# Side-chain changes in a minibinder for an HNH endonuclease

The target was an HNH endonuclease from Streptomycetaceae.

Target sequence: MTADDGRPENQWPVPPPWMWGCPECVRLYRRMKRVQEETDERRRSGDRGVDHDPLDSMIGSRIRLARHLVTGHREHLPDWTPGCERCAWHHRILDTSPEPRHPGGAAAMVAAEHRAFHLFVPPRVVGLM

Starting binder sequence: NIIKELEDELLEQFITGGAEKLYKRIKKLLKKNGDKFSTYELFTIKYLLYLLKELIKRRKAAA

In silico complex, binder last:
């Protein structure tokens, strides 16, 4: 996973002000950043003996925030991002999926979560999600 | 490329009903070849597993 190296696609987006007005957004965002910091600290300290996969923790913490944004802040979700292949991929799934298109359907939920990732995940990583 | 192949197959699973087979195949791929993937590839594969798990879970709930 590429660390923040100053390039725009690797930089964490600045969270919009409305996220800081919601206690749950704040809690989940801080937890996500704490997981990232713990992963980085373990890497620096050489603590490689644990049978733990830090990617699962990083992915999980990002998903939990995205899901909260989708369920509690849907009106603030960005529209599809032009030039994002993953946006197009999710959009195509929505257009072709036989399941119901309501917010509780699998295709609708994961597509909305992807849109939410654009608010708080570096652009390079959003292209993987 | 194996990642692109998996992405195309996952898109197909949202159309058809084969998600459990693809999930098991990806788990096997990680077990046998996980050490040969870059960090970005592993991240992508693990996220695809999440999407499959959600698809499987929600299909069971809707049944």

All structures and binding effects were computed predictions, not experimental measurements.

## Trial 1: Y40->E, L51->N, E54->W

In binder helix 3, Y40 touched target M1, T2, R124 and L128, L51 lay against target W89 and V110, and E54 paired with target R67. Predicted affinity fell sharply for this variant. No reliable pose emerged to explain the loss, and the starting design remained the parent sequence, the best so far.

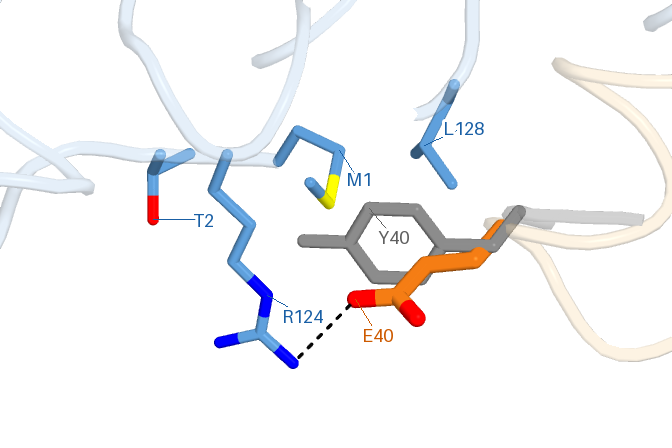
Y40->E near target M1, T2, R124 and L128, with the old side chain gray, the new orange and target residues blue. Here and below, any dashes link polar atoms that lie close in one sampled model; the discussion ignores those that don't recur across predictions.

## Trial 2: L11->I, Y40->D

L11, in binder helix 1, touched target R92 and I93, while Y40 lay against target R124. The prediction was a gain in affinity, and both changes entered the parent sequence. I11 met target W89 and I93, and D40 formed a salt bridge with target R124. That charge pairing plausibly helped, although neither change was tested alone.

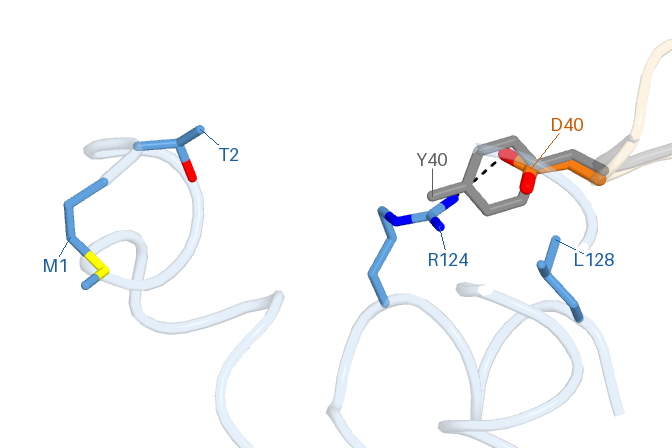
Y40->D near target M1, T2, R124 and L128.

## Trial 3: I11->L, F14->D

In binder helix 1, I11 touched target W89 and I93, and F14 rested on target I93, A106 and A107. The modelled effect was a reduction in binding. L11 added target R92, but D14 reached only target P98. Replacing a ring with a charge probably left a nonpolar patch uncovered.

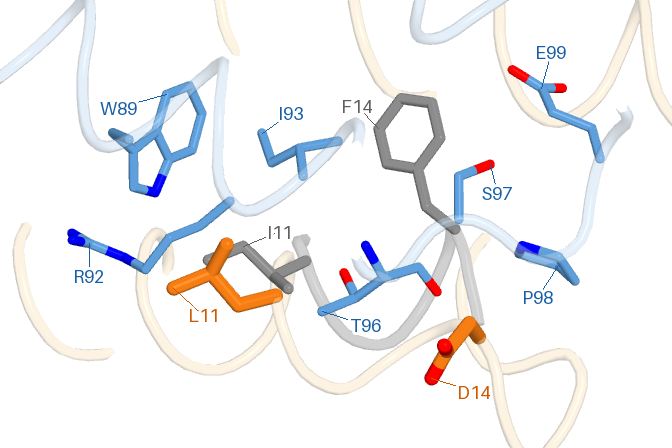
I11->L and F14->D near target W89, R92, I93 and P98.

## Trial 4: L10->F, D40->T, K46->Y

Binder L10 touched target W89, while D40 and K46 paired with target R124 and D56, respectively. The computed effect was unfavorable. F10 added target I93, but T40 and Y46 could not form salt bridges, a loss that may have outweighed the extra packing.

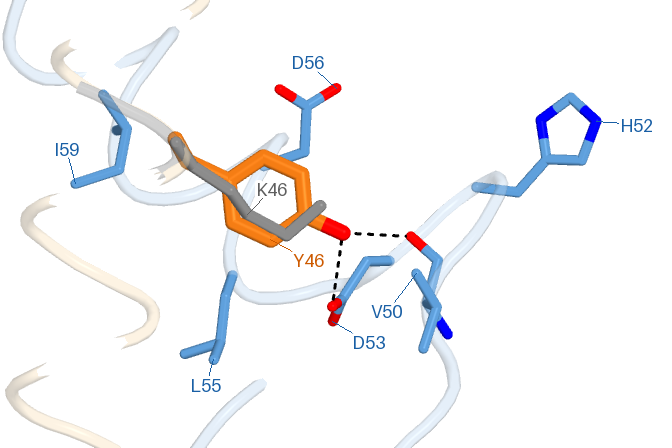
K46->Y near target D53, L55, D56 and I59.

## Trial 5: Y47->M, Y50->R, E54->D

Binder Y47 hydrogen-bonded to target H90 and the M129 backbone, Y50 bonded to target R67 and E113, and E54 paired with target R67. Predicted affinity fell relative to the parent sequence. The pose shifted: M47 lacked the tyrosine's hydrogen bonds, D54 met target A106, and R50 paired with target E113 but approached the positive R67. Lost bonds and repulsion may both have contributed.

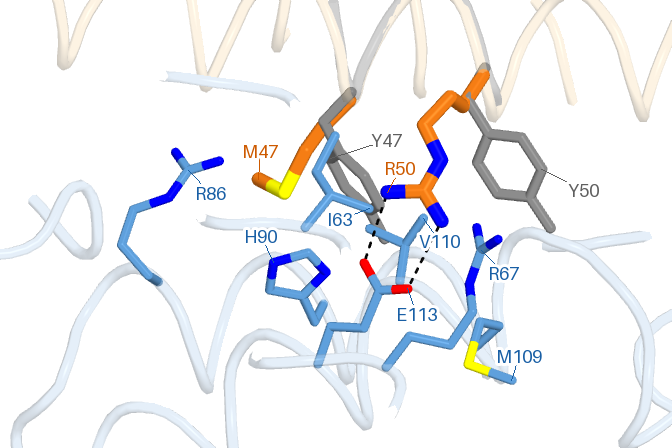
Y47->M and Y50->R near target R67, H90 and E113, with the old binder laid onto the new pose.

## Trial 6: E7->F, Y47->I

Binder E7 paired with target R86, and Y47 bonded to target H90 and M129. The calculation pointed to a loss in affinity. F7 lay against target R86 and W89, and I47 against target I59 and M129. Nonpolar contact apparently substituted poorly for polar bonds.

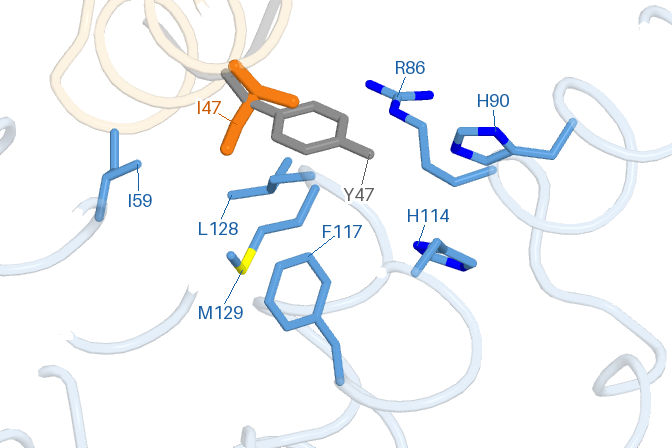
Y47->I near target I59, H90 and M129.

## Trial 7: F14->H, F43->S

Binder F14 covered target I93, A106 and A107, while F43 sat among target I59, R62, V125, L128 and M129. The predicted effect was weaker binding. H14 hydrogen-bonded to the backbone of target I93, and S43 to target R62, probably too little to repay the lost hydrophobic burial.

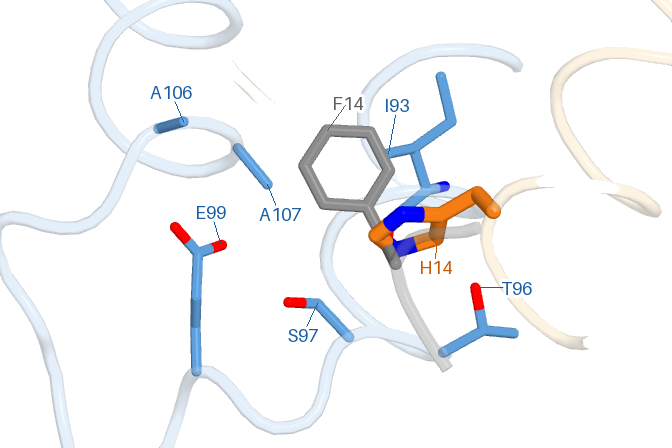
F14->H near target I93, S97, A106 and A107.

## Trial 8: L10->Q

L10, in binder helix 1, leaned on target W89. The computed effect was strongly unfavorable. Q10 still touched that tryptophan, so the contacts did not explain the loss. A polar amide may have been costly to bury there.

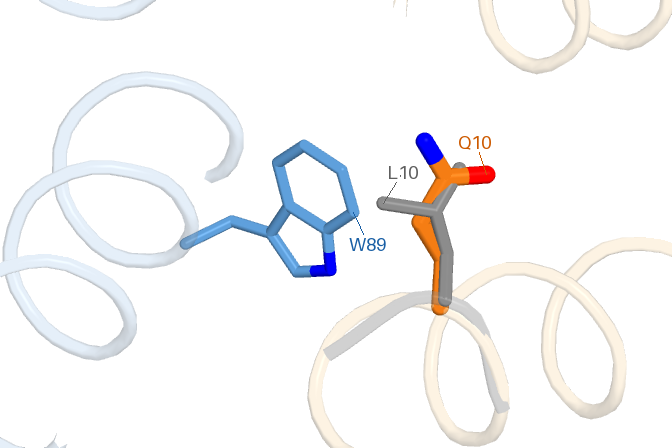
L10->Q beside target W89.

## Trial 9: L51->V

L51, in binder helix 3, contacted target W89, H90 and V110. Predicted affinity rose, and the change joined the parent sequence. V51 retained only target W89, while binder D8 gained a salt bridge to target R92. The smaller side chain may have let the helices settle differently.

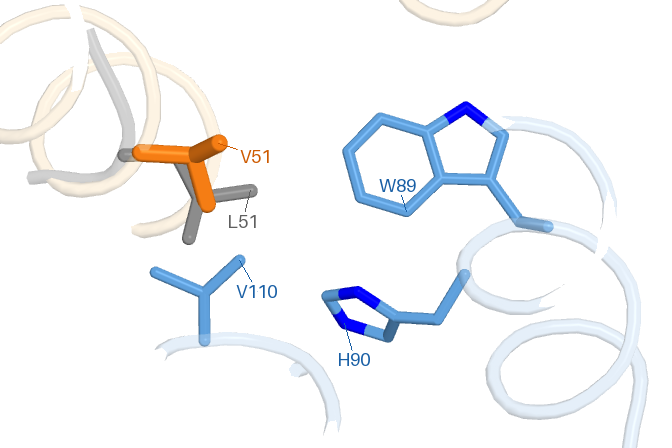
L51->V near target W89, H90 and V110.

## Trial 10: I15->L

I15, in binder helix 1, touched target T96. The prediction suggested no real difference, so the parent sequence stood. L15 made the same contact, as might be expected of a similarly nonpolar isomer.

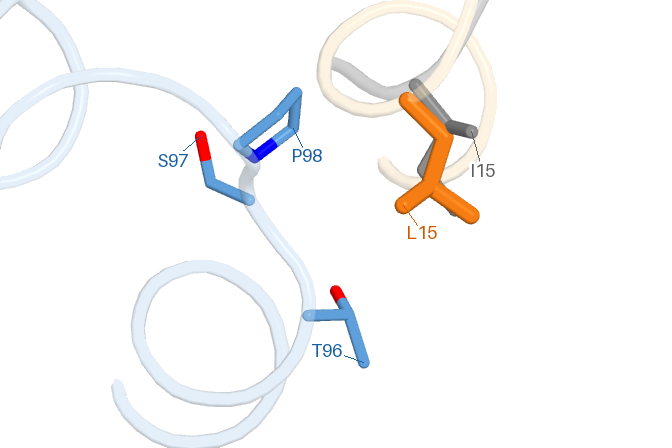
I15->L near target T96, S97 and P98.

## Trial 11: L48->A

L48, in binder helix 3, rested against target W89. The modelled effect was a large reduction in binding. A48 held no lasting contact, and binder E7 also lost its hold on W89. Leucine's bulk probably helped seat both helices around the tryptophan.

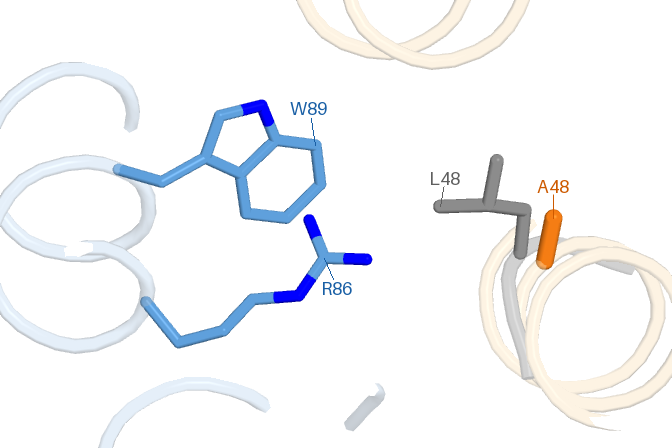
L48->A near target R86 and W89.

## Trial 12: R58->E

Late in binder helix 3, R58 bonded to the backbone of target G104 and touched A106 and M109. The computed effect was negligible, and the change was not kept. E58 met target G105 and bonded to the A106 backbone, suggesting that positive charge was dispensable here.

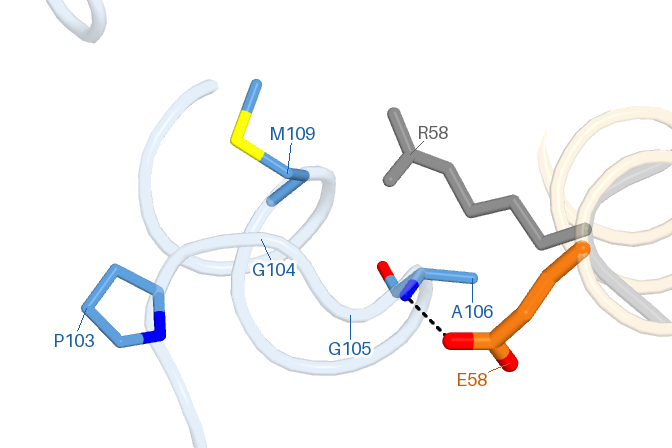
R58->E near target G104, G105, A106 and M109.

## Trial 13: L10->V, I11->P, F43->Y

Binder L10 and I11 both touched target W89, while F43 contacted target I59, V125, L128 and M129. Predicted affinity stayed level, leaving the parent sequence unchanged. V10 and P11 still reached target W89, and Y43 met target L55, M58 and L128. Retained packing may explain the tolerance, despite proline's tendency to disturb helices.

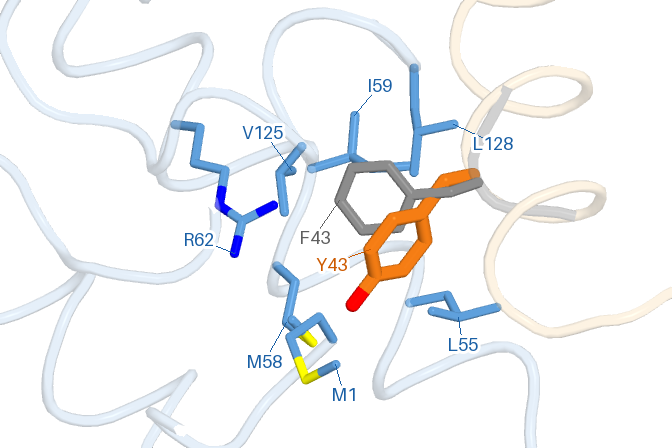
F43->Y near target L55, M58, I59 and L128.

## Trial 14: L42->M, K46->N

In binder helix 3, L42 touched target L55, and K46 paired with target D53 and D56. The calculation indicated essentially unchanged affinity, and neither change was retained. M42 preserved its contact, whereas N46 only grazed target L55 and I59. The lysine's salt bridges apparently contributed little overall.

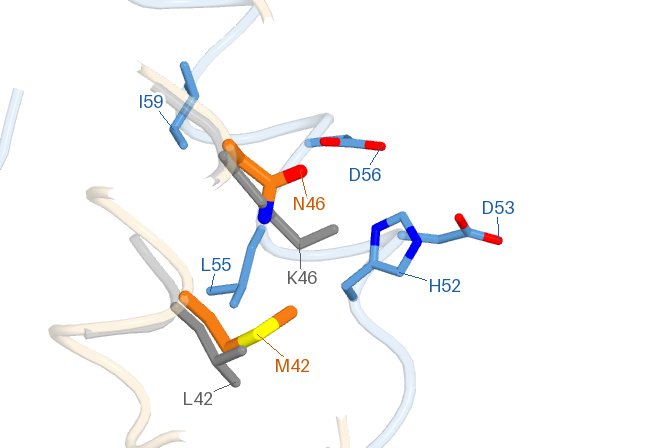
K46->N and L42->M near target D53, L55, D56 and I59.

## Trial 15: L10->V, I11->S, Y50->T

Binder L10 touched target W89, and I11 touched target W89, R92 and I93. Binder Y50 lay on target I63 and V110 and bonded to R67 and E113. The predicted effect was an improvement, and all three changes entered the parent sequence. V10 kept target W89, S11 kept target W89 and I93, and T50 kept only target I63. Smaller side chains may have eased the fit, but the contacts gave no clear explanation, and no single change could be credited.

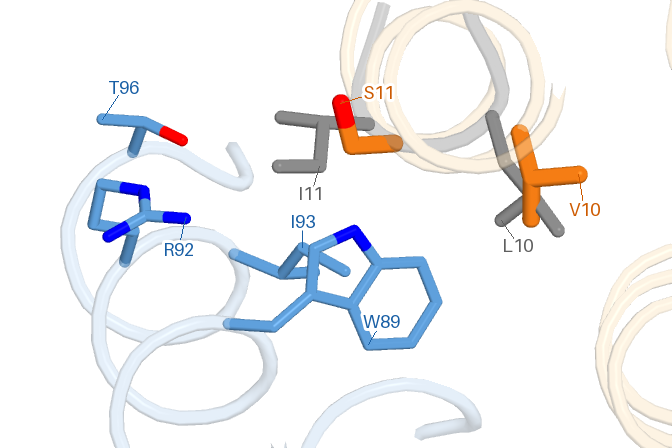
I11->S and L10->V near target W89, R92 and I93.

## Trial 16: S11->K, R58->A

Binder S11 contacted target W89 and I93, and R58 contacted target G104, A106 and M109. The computed effect was neutral, so the parent sequence stood. K11 touched target I93 near the like-charged R92, and A58 merely brushed target A106. Both positions seemed permissive.

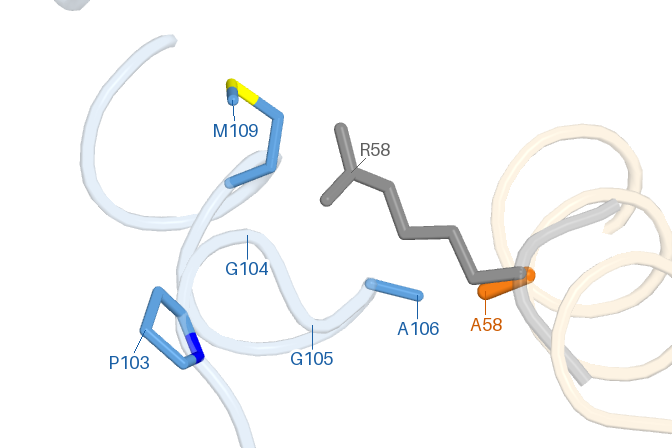
R58->A near target G104, A106 and M109.

## Trial 17: L48->V, L55->V, R59->K

Along binder helix 3, L48 touched target W89, L55 touched target A106, and R59 paired with target E99. Predicted affinity fell steeply. V48 and K59 had no persistent partners, and V55 scarcely reached target A106. Shortening L48 was a plausible cause, given the alanine result, although the other changes may have contributed.

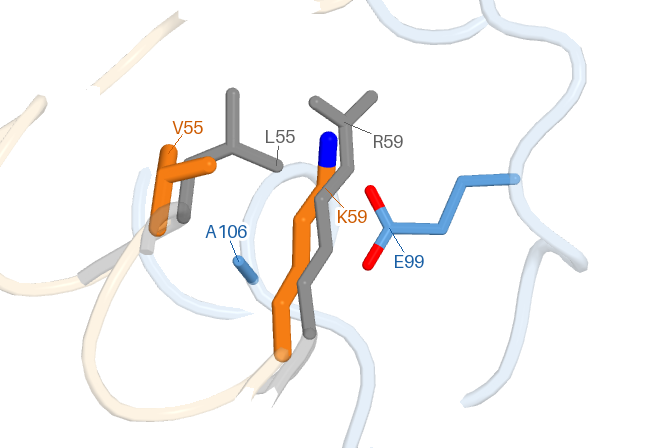
L55->V and R59->K near target E99 and A106.

## Trial 18: L48->E, R58->F

Binder L48 lay against target W89, and R58 bonded to the backbone of target G104. The prediction was a large loss in affinity. E48 still touched target W89 and paired with R86, F58 spread over target E99 and G104 to A106, and binder Y47 lost its bond to target H90. Since position 58 had tolerated other changes, a charge at position 48 was the likelier cause.

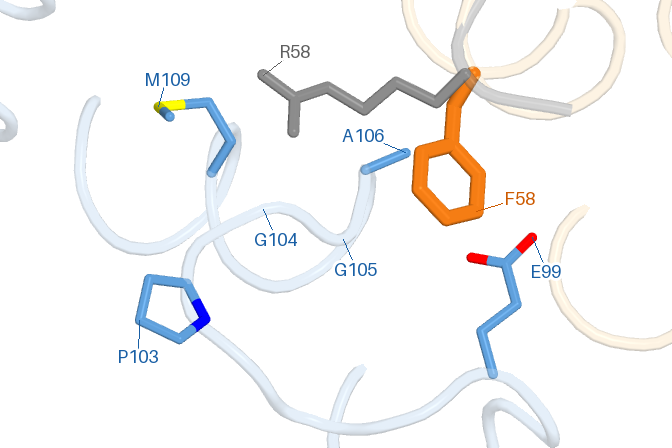
R58->F near target E99, G104, G105 and A106.

## The final design

The best design came from trial 15 and was predicted to bind far better than the start. It carried L10->V, L11->S, Y40->D, Y50->T and L51->V.

Final binder sequence: NIIKELEDEVSEQFITGGAEKLYKRIKKLLKKNGDKFSTDELFTIKYLLTVLKELIKRRKAAA

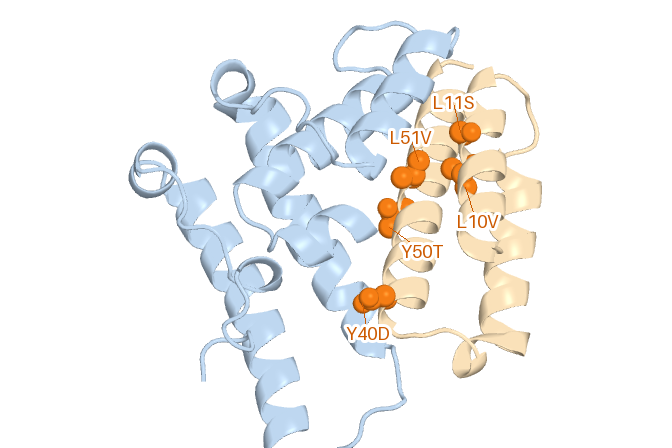
The final complex, with the target pale blue, the binder pale orange and side chains that differ from the start as orange spheres.

## What the target wanted from a binder

The predictions most clearly favored nonpolar contact with target W89, from leucine at binder position 48 and leucine or valine at 10. Valine was preferred to leucine at 51. Evidence from combined changes also favored F14 against target I93, A106 and A107, an aromatic ring at 43 near target L128, and Y47 bonding to target H90 and M129. On similar evidence, the binder's acidic E7, D40 and E54 suited target R86, R124 and R67, respectively, and small side chains suited positions 11 and 50.

Binder positions 11, 15, 42, 46 and 58 tolerated some variation. The predictions argued against shortening or charging L48, placing a polar amide at 10, and trading the rings at 14 and 43 for smaller polar groups, even when the replacement formed a new hydrogen bond or salt bridge.